User: Which surface of the target, a type III secretion system chaperone from Hyphomicrobiales, does this nanobody cover at the outset? I have both sequences, numbered straight along each chain rather than by an antibody scheme.
Target: MPTATYLALIKEMGAHIGLPDMEADEGGYLAITLEKLTLHLQYDEEEDEVALFARLGEVEEDRTEAIYAMLLGANLFWQGTRGATLAIEPSGGSVFFMDRRALPVLRADSLVSWIERFHEMAAYWSNRLAVANEGGPIGVADDEISIPTSDRQTYTISPSFIRG
Starting nanobody: QVQLQESGGGLVQAGGSLRLSCAASGNISRFPAAGWYRQAPGKEREFVAGIYNFGDTYYADSVKGRFTISRDNAKNTVYLQMNSLKPEDTAVYYCAVGRKLWFLWGGEPAYWGQGTQVTVSS

Predicted complex (target, then binder):
């Protein structure tokens, strides 16, 4: 059973973004669709945590080793994920992008920020997966496509992301 | 506090079909994942099919294309439709529900059912 604190947080977030009727279901689940990507929130009663996740697509069978290496490389010290995790569903090859936060650290504004930044990375990896599945770049050269070090002072993720 | 009871098992000839039901005594919409498992004589219990509350389904390779899992929250029931049955599908079938999304992949379920026997004759 989701706590009153979680249910109130979801309603407050809804009001914050102009959707005052936003509610989680009886199991603490909510789905939000942004630009054709569905983001899922699931309350975990035992840990008092919120899981945030998205299914990014499938892995083409002919390129699985290279694609798996790319995804695992991005997870290393979270360098390519902004603290979230890329994973493969064991029986079907679906790629998930997922993160979690303790409920007590969330407020409506930080929940919105978390969702927005999560969506940026999920959209980036959805595109990377689609390109890789179509035979496009992966591997060492692709892993070294710079996060643009424009002026060599800052790093940003792929131009396909919208800055928050 | 939730009890699960399977039904719909029995004896069937190879190539036949059965539909298993798993009725819950409580509200199954509270569980983010549900699954079916089976145990043949002399073998360990194995995963058959799983369903998440967001609708995604997953199947063991041995049953893909033949079995379909579904859930009906209004009836507090999880189903397994088994088509094109083979003698190697003979087993006791168990349903399970979990409070964690990952229980389908090696976690411990919150509740198991009692099991129903499926026997497929040649």
């Amino acid at each position: 059973m989701p706590t009153a604190t979680y249910l109130a947080l979801i309603k407050e977030m809804g009001a914050h973004i102009g959707l005052p009727d936003m509610e989680a279901d009886e199991g603490g689940y909510l789905a939000i669709t942004l630009e054709k990507l569905t983001l899922h929130l699931q309350y975990d009663e035992e840990e008092d945590e919120v899981a945030l996740f998205a299914r990014l697509g499938e892995v083409e069978e002919d390129r699985t080793e290279a694609i798996y290496a790319m995804l695992l490389g991005a997870n290393l010290f979270w360098q390519g994920t902004r603290g979230a995790t890329l994973a493969i569903e064991p029986s079907g090859g679906s790629v998930f992008f997922m993160d979690r936060r303790a409920l007590p650290v969330l407020r409506a504004d930080s929940l919105v920020s978390w969702i927005e930044r999560f969506h940026e990375m999920a959209a980036y990896w959805s595109n990377r997966l689609a390109v890789a599945n179509e035979g496009g770049p992966i591997g060492v050269a692709d892993d070294e496509i710079s996060i643009p070090t424009s002026d060599r002072q800052t790093y940003t993720i792929s131009p396909s992301f919208i800055r928050g | 506090q939730v009890q699960l009871q399977e039904s719909g098992g029995g004896l069937v000839q190879a190539g036949g079909s059965l539909r298993l039901s798993c009725a819950a005594s409580g509200n199954i919409s509270r569980f983010p994942a549900a699954g079916w498992y089976r145990q043949a004589p002399g073998k360990e219990r194995e995963f058959v099919a799983g369903i998440y509350n967001f609708g995604d389904t997953y199947y063991a390779d041995s049953v893909k294309g033949r079995f379909t899992i579904s859930r009906d929250n209004a009836k507090n029931t999880v189903y397994l439709q088994m088509n094109s049955l083979k003698p190697e599908d003979t087993a006791v079938y168990y349903c399970a529900v979990g409070r964690k999304l990952w229980f389908l992949w090696g976690g411990e379920p919150a509740y198991w059912g009692q099991g129903t026997q499926v026997t497929v004759s040649s």

Reply: It covers the faces and edges of several strands, plus the loops beside them. At the centre is an aromatic patch on the target: Tyr29, His40, Phe53 and Phe96. Around it lie an acidic side (Asp44, Glu46, Glu47), a polar spot at Gln42, a charged pair at Arg55 and Glu89, and a loop running from Pro90 to Gly93. Both the structures and the outcomes here are computed; no one has measured binding, so every effect is a prediction.

On the binder, Phe54 in CDR2 rests on the aromatic patch, with Asn53 hydrogen-bonded to Gln42 and Asp56 in a salt bridge with Arg55. Tyr58 lies against Glu89, and Lys64 in the framework hydrogen-bonds to the backbone of Ser91. In CDR1, Asn27 and Ser29 hydrogen-bond to Glu26, while Arg30 touches Met1. In CDR3, Lys100 pairs with the acidic side, Leu101 covers Gln42 and Phe53, and Trp105 sits over Glu89, Pro90 and Ser91. This nanobody is the first template.

User: Take the mutant Phe54→Leu + Trp105→Phe. One change is in CDR2, the other in CDR3. What happens?

Reply: Predicted binding is strongly reduced, and the template stays as it is. Phe54 had lain against Tyr29, His40, Phe53 and Phe96, and Trp105 against Glu89, Pro90 and Ser91. The model cannot place either replacement reliably. Both new side chains are smaller, and leucine also lacks an aromatic ring, so poorer filling of the surface is a likely reason. The pair does not show which mutation costs more.

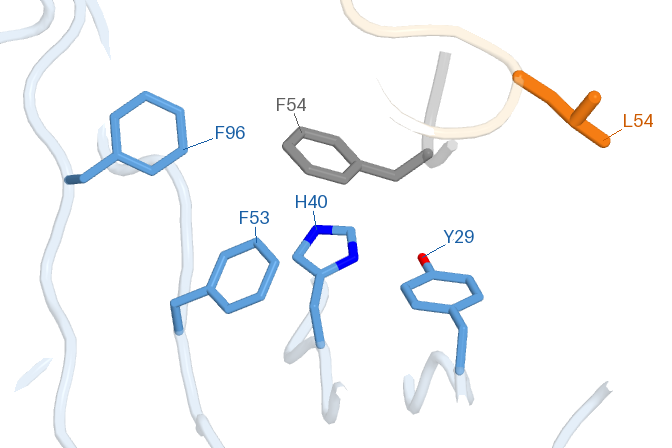
Phe54→Leu laid onto the template's pose, with the old side chain gray, the new one orange and target residues Tyr29, His40, Phe53 and Phe96 blue. Throughout, dashed lines are the polar contacts of just the one model drawn; only those that persist from model to model count as bonds in the text.

User: And Pro32→His, in CDR1?

Reply: The predicted effect is strongly negative, so this mutation is not kept. Pro32 only grazes the target's Gln42, and His32 has no dependable modelled position. So slight a contact cannot account for so large a loss. Proline is rigid and histidine is not, so a disturbed CDR1 loop is one possibility, but the contacts do not prove it.

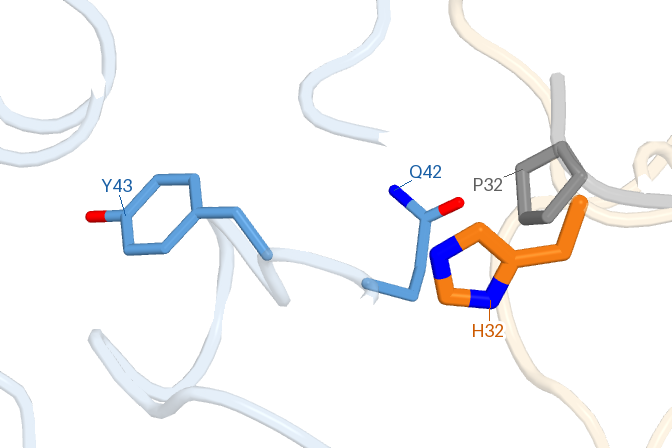
Pro32→His in CDR1, with target residues Gln42 and Tyr43.

User: What does Tyr59→Asn do, near the end of CDR2?

Reply: Predicted binding is essentially unchanged, and the template keeps Tyr59. The tyrosine has only a marginal contact with the target's Ser91, and the asparagine has much the same. With so little resting on this side chain, swapping an aromatic group for a small polar one probably has little to disturb.

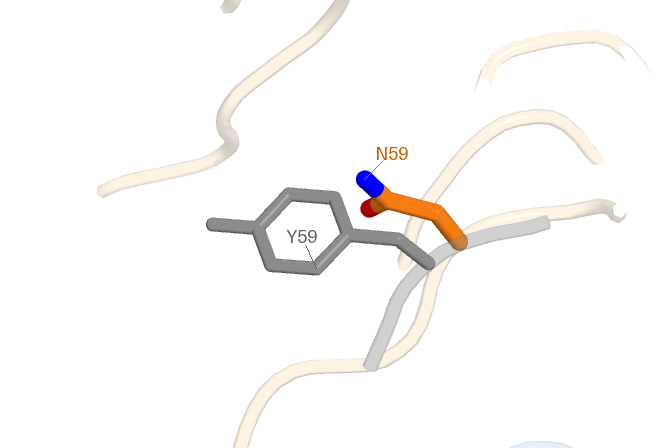
Tyr59→Asn in CDR2, where no target residue is close enough to be drawn.

User: Now two CDR2 positions at once: Asn53→Ser + Asp56→Ser.

Reply: The modelled interface deteriorates, and neither mutation is carried forward. Asn53 had hydrogen-bonded to Gln42, and Asp56 had formed a salt bridge with Arg55. Neither serine settles into a trustworthy position. Serine is shorter than both residues and carries no charge to offer Arg55, which may explain the loss. How it divides between the two positions is unknown.

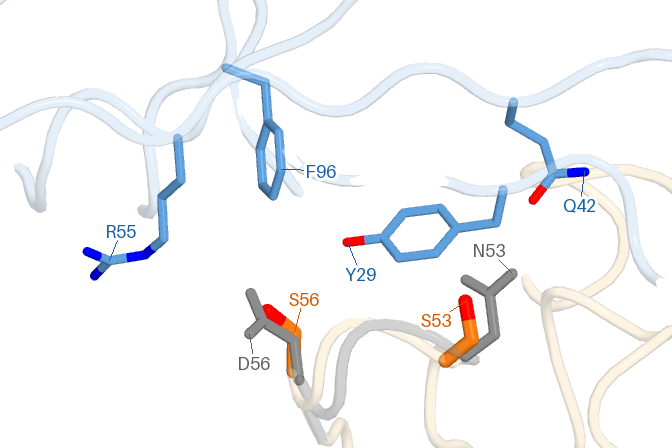
Asn53→Ser and Asp56→Ser, with target residues Tyr29, Gln42, Arg55 and Phe96.

User: How does Tyr58→Ser + Trp105→Tyr fare, with both residues near Glu89?

Reply: Predicted binding is improved, and this mutant becomes the new template. Tyr58 had simply lain against Glu89; Ser58 hydrogen-bonds to Glu89 and Ser91. Trp105 had covered Glu89, Pro90 and Ser91; Tyr105 keeps the first two and adds a hydrogen bond to Glu89. Nearby, the backbone of Tyr59 now hydrogen-bonds to Ser91, Lys64 also rests on Ser91, and Arg30 reaches Glu26. Hydroxyl groups can hydrogen-bond to a charged, polar edge like this one, which plausibly helps. The two mutations arrive together, so neither can claim the gain.

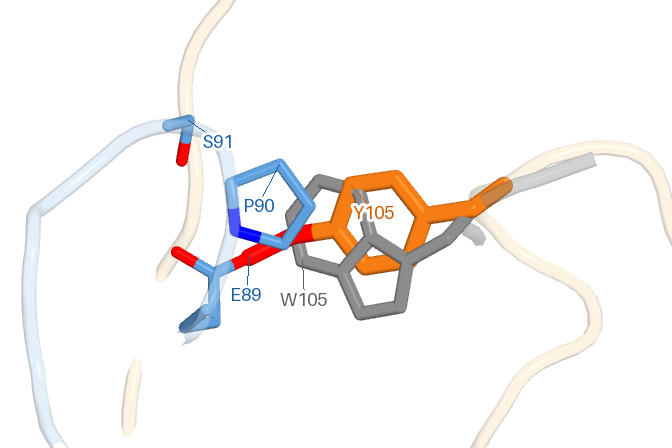
Trp105→Tyr in CDR3, with target residues Glu89, Pro90 and Ser91.

User: On that template, what about Asp56→Tyr + Phe103→Gly?

Reply: Predicted binding is about the same, so the template stands. Asp56 gives up its salt bridge with Arg55, but Tyr56 covers Arg55, Glu89, Ser94 and Phe96 and hydrogen-bonds to Glu89 and Ser94. Position 103, in CDR3, has no lasting contact with the target before or after. Meanwhile Ser58 loses its hydrogen bonds to Glu89 and Ser91, and the Tyr59 backbone loses its own to Ser91. Gains and losses may simply offset each other; this mutant alone cannot separate them.

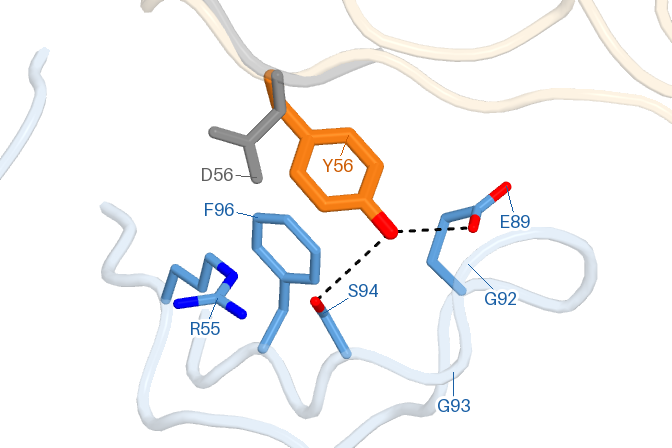
Asp56→Tyr in CDR2, with target residues Arg55, Glu89, Gly92, Gly93, Ser94 and Phe96.

User: Suppose position 58 goes back to its original residue while 105 takes a new one: Ser58→Tyr + Tyr105→Pro.

Reply: Predicted binding is reduced, and both positions stay as they are in the template. Tyr58 lies against Glu89, Ser91 and Gly92, but the hydrogen bonds of Ser58 to Glu89 and Ser91 are gone. Pro105 still touches Pro90 yet loses the contact and hydrogen bond that Tyr105 made with Glu89. Lys64 and the Tyr59 backbone also let go of Ser91. The likely reason is lost polar contact, since a proline side chain cannot hydrogen-bond. The mutations are not separated.

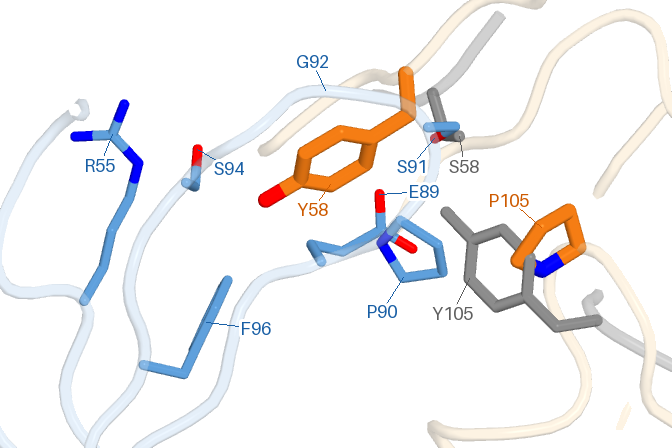
Ser58→Tyr and Tyr105→Pro, with target residues that include Arg55, Glu89, Pro90, Ser91 and Gly92.

User: What if two CDR2 residues become aliphatic, Phe54→Ile + Asp56→Leu?

Reply: The predicted effect is strongly negative, and the template is kept. Phe54 had sat on Tyr29, His40, Phe53 and Phe96, while Asp56 had paired with Arg55. Neither new side chain is placed with any confidence. Isoleucine has no aromatic ring for the patch and leucine no charge for the arginine, so both losses may contribute, in proportions this mutant leaves open.

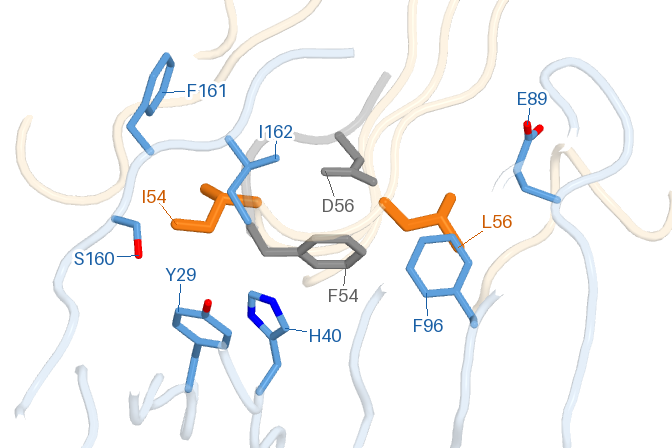
Phe54→Ile and Asp56→Leu, with target residues that include Tyr29, His40, Glu89 and Phe96.

User: Phe103→Gly appeared earlier beside another mutation. What does it do alone?

Reply: Predicted binding is reduced, and Phe103 stays. Neither residue touches the target steadily, and the mutant even gains a salt bridge between the binder's Arg99 and the target's Glu46. The contacts therefore do not explain the loss. Glycine is the most flexible residue, so a less well-held CDR3 is a reasonable guess.

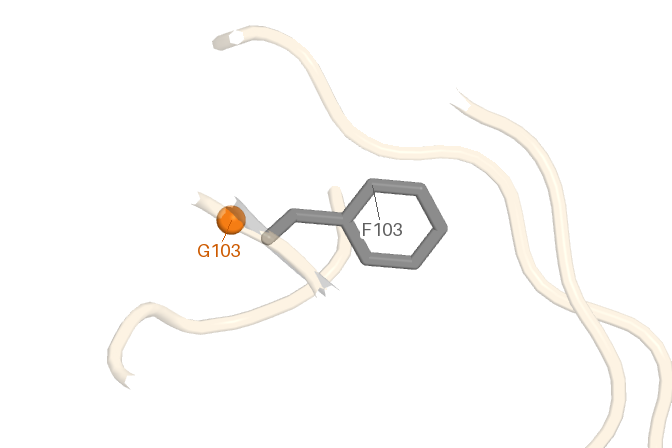
Phe103→Gly in CDR3, where no target residue is close enough to be drawn.

User: And Ile28→Leu + Asp56→Tyr, joining a CDR1 change to the tyrosine seen before?

Reply: Predicted binding is improved, and both mutations enter the template. Asp56 had only its salt bridge with Arg55. Tyr56 spreads over Arg55, Glu89, Ser94 and Phe96, with hydrogen bonds to Glu89 and Ser94. Lys100 gains contact with Asp44, while Arg30 leaves Glu26 and Ser58 loses its hydrogen bonds to Glu89 and Ser91. Position 28 has no steady target contact either way.

The earlier mutants offer a clue. Phe103→Gly is unfavourable alone but neutral beside Asp56→Tyr, which suggests that the tyrosine helps. The share due to Leu28 remains unknown.

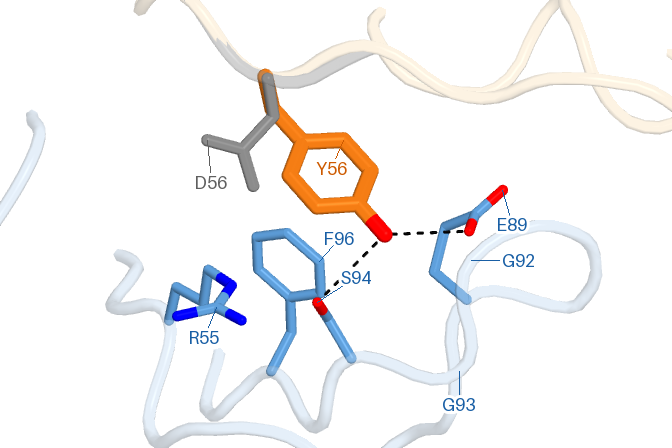
Asp56→Tyr in CDR2, with target residues Arg55, Glu89, Gly92, Gly93, Ser94 and Phe96.

User: Next, Gly98→Phe, near the start of CDR3.

Reply: The modelled interface improves, and Phe98 joins the template. Neither glycine nor phenylalanine touches the target steadily. Elsewhere, the Tyr56 side chain gains a hydrogen bond to the backbone of Ser94, but Tyr105 loses its contact and hydrogen bond with Glu89. That mixed exchange does not clearly explain the gain. A bulky, less flexible residue might steady CDR3 from within, though this is only an inference.

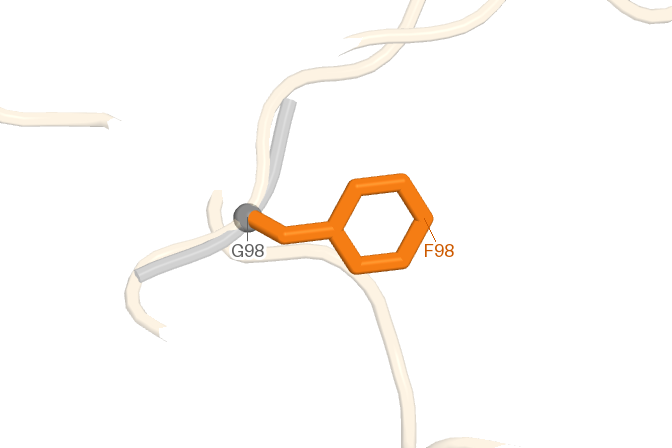
Gly98→Phe in CDR3, where no target residue is close enough to be drawn.

User: Does Asn53→Glu work against the region around Gln42?

Reply: No, predicted binding is strongly reduced, and Asn53 is retained. In the current template it lies against Tyr29 and hydrogen-bonds to Gln42. Glu53 loses both contacts and brings its negative charge close to the target's Asp25. Repulsion between like charges is the probable reason. Arg99 also loses its contact with Glu46.

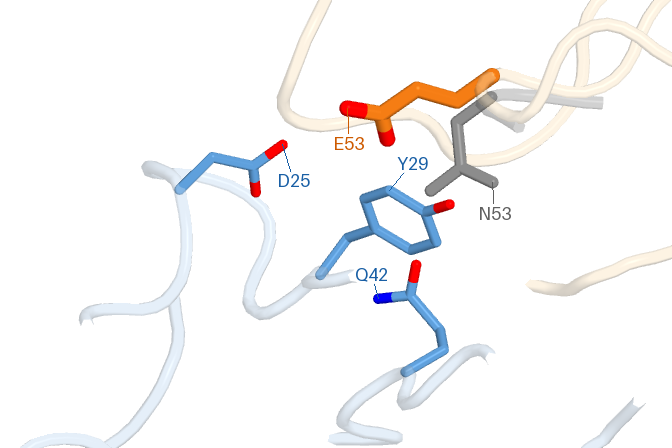
Asn53→Glu in CDR2, with target residues Asp25, Tyr29 and Gln42.

User: What about Arg30→Lys + Ser58→Glu, one in CDR1 and one in CDR2?

Reply: The predicted effect is strongly negative, and neither mutation is kept. Arg30 had rested on Met1; Lys30 merely skims Gly27. Ser58 had touched Ser91 and hydrogen-bonded to the backbone of Gly92. Glu58 hydrogen-bonds to Ser91 but lies against Glu89, another negative charge. Tyr56 also loses its hydrogen bond to the Ser94 backbone. Charge repulsion at Glu89 is a plausible cause, although the change at position 30 may contribute.

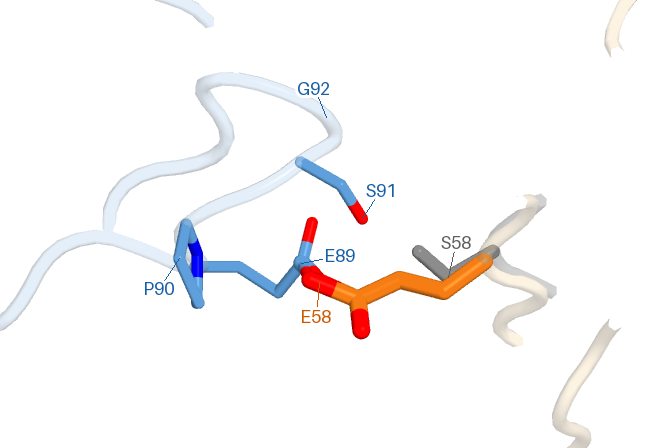
Ser58→Glu in CDR2, with target residues Glu89, Pro90, Ser91 and Gly92.

User: Can Asn53→Ser be judged by itself now?

Reply: Yes: predicted binding is strongly reduced, and the template again keeps Asn53. The asparagine's contact with Tyr29 and hydrogen bond to Gln42 shrink to a faint touch on each. Tyr56 also loses its hydrogen bond to the backbone of Ser94. Serine is polar but shorter, so it probably reaches this spot less well.

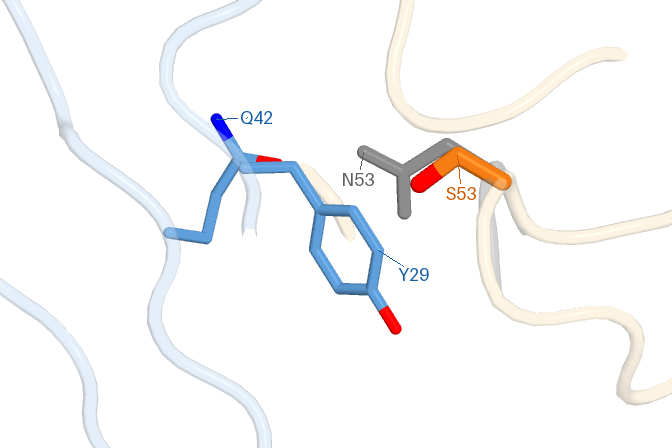
Asn53→Ser in CDR2, with target residues Tyr29 and Gln42.

User: How about Tyr56→Leu + Tyr105→Trp?

Reply: Predicted binding is reduced, and both tyrosines stay. Tyr56 had covered Arg55, Glu89, Gly92, Ser94 and Phe96, with hydrogen bonds to Ser94 and to the backbones of Gly92 and Ser94. Leu56 keeps only Glu89 and Phe96. At position 105, tyrosine had rested on Pro90, which tryptophan hardly meets. Leucine cannot hydrogen-bond through its side chain, a likely part of the loss, but the effect of Trp105 is not isolated.

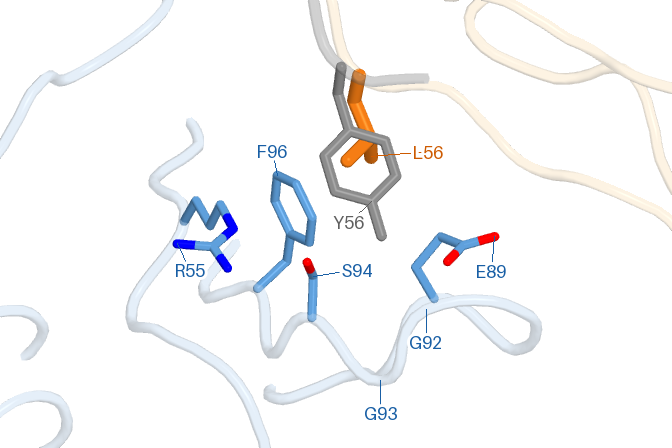
Tyr56→Leu in CDR2, with target residues Arg55, Glu89, Gly92, Gly93, Ser94 and Phe96.

User: And an aromatic-for-aromatic pair, Phe54→Tyr + Tyr56→Trp?

Reply: Predicted binding is strongly reduced, so the template is unchanged. Tyr54 still lies against Tyr29, His40, Phe53 and Phe96, just as Phe54 did. Trp56 retains only Arg55 and Ser94, losing Glu89, Gly92, Phe96 and all the hydrogen bonds of Tyr56. The visible losses are at position 56, but an added hydroxyl on the aromatic patch may also be unfavourable. The pair leaves that open.

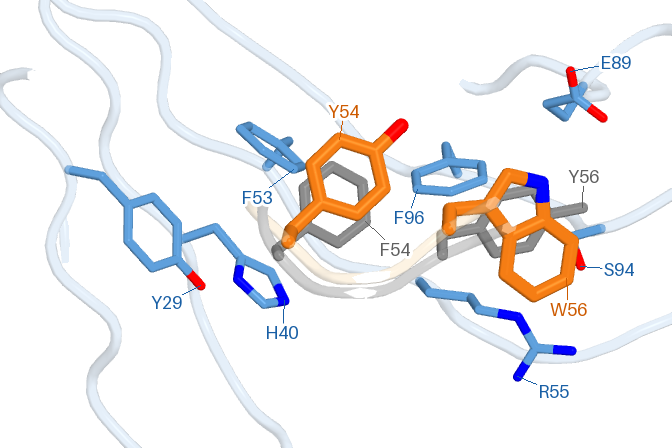
Phe54→Tyr and Tyr56→Trp, with target residues Tyr29, His40, Phe53, Arg55, Glu89, Ser94 and Phe96.

User: What does Thr57→Pro do, between those CDR2 contacts?

Reply: Predicted binding is about the same, and Thr57 remains in the template. Neither residue has a steady target contact. Arg30 gains contact with Glu26, while Tyr56 loses its hydrogen bond to the Ser94 backbone and Tyr105 its contact with Pro90. Those shifts evidently do not add up to a predicted change. A side chain that makes no lasting contact may simply have little to lose.

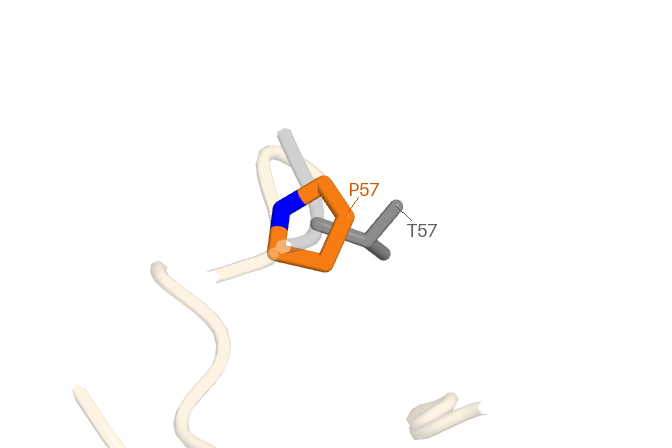
Thr57→Pro in CDR2, where no target residue is close enough to be drawn.

User: Which design stands at the end, and how does it compare with the start?

Reply: The best design carries Ile28→Leu, Asp56→Tyr, Tyr58→Ser, Gly98→Phe and Trp105→Tyr. Its predicted binding is far better than the starting nanobody's, though the modelled interface merits only moderate confidence.
Final nanobody: QVQLQESGGGLVQAGGSLRLSCAASGNLSRFPAAGWYRQAPGKEREFVAGIYNFGYTSYADSVKGRFTISRDNAKNTVYLQMNSLKPEDTAVYYCAVFRKLWFLYGGEPAYWGQGTQVTVSS

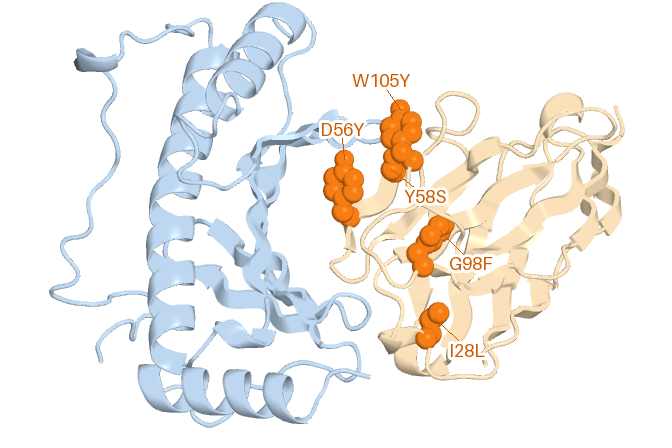
The whole final complex, with the target pale blue, the binder pale orange and the side chains that differ from the start shown as orange spheres.

User: So what does this target want from a binder?

Reply: The predictions favor an aromatic side chain at position 54 on the patch of Tyr29, His40, Phe53 and Phe96. Phenylalanine is the one to keep; leucine, isoleucine and tyrosine all appear in weaker mutants, but always with a second mutation. Position 53 favors asparagine, which reaches Tyr29 and Gln42. Serine and glutamate each do much worse there alone.

Position 56 favors tyrosine, which combines a broad aromatic face with hydrogen bonds near Arg55 and Ser94. Leucine and tryptophan keep less of that contact, though both were paired with other changes. Beside Glu89 and the Pro90 loop, serine at 58 and tyrosine at 105 are favored as a pair, with their separate shares unresolved. Lys100 suits the acidic side formed by Asp44, Glu46 and Glu47, but no mutant tests it.

Some positions matter without much contact: Pro32 and Phe103 are best left alone, and Phe98 is favored for reasons the contacts do not show. Positions 57 and 59 tolerate the single changes tried. Above all, avoid adding negative charge near Asp25 or Glu89, and avoid trading a well-fitted side chain for one that is merely similar.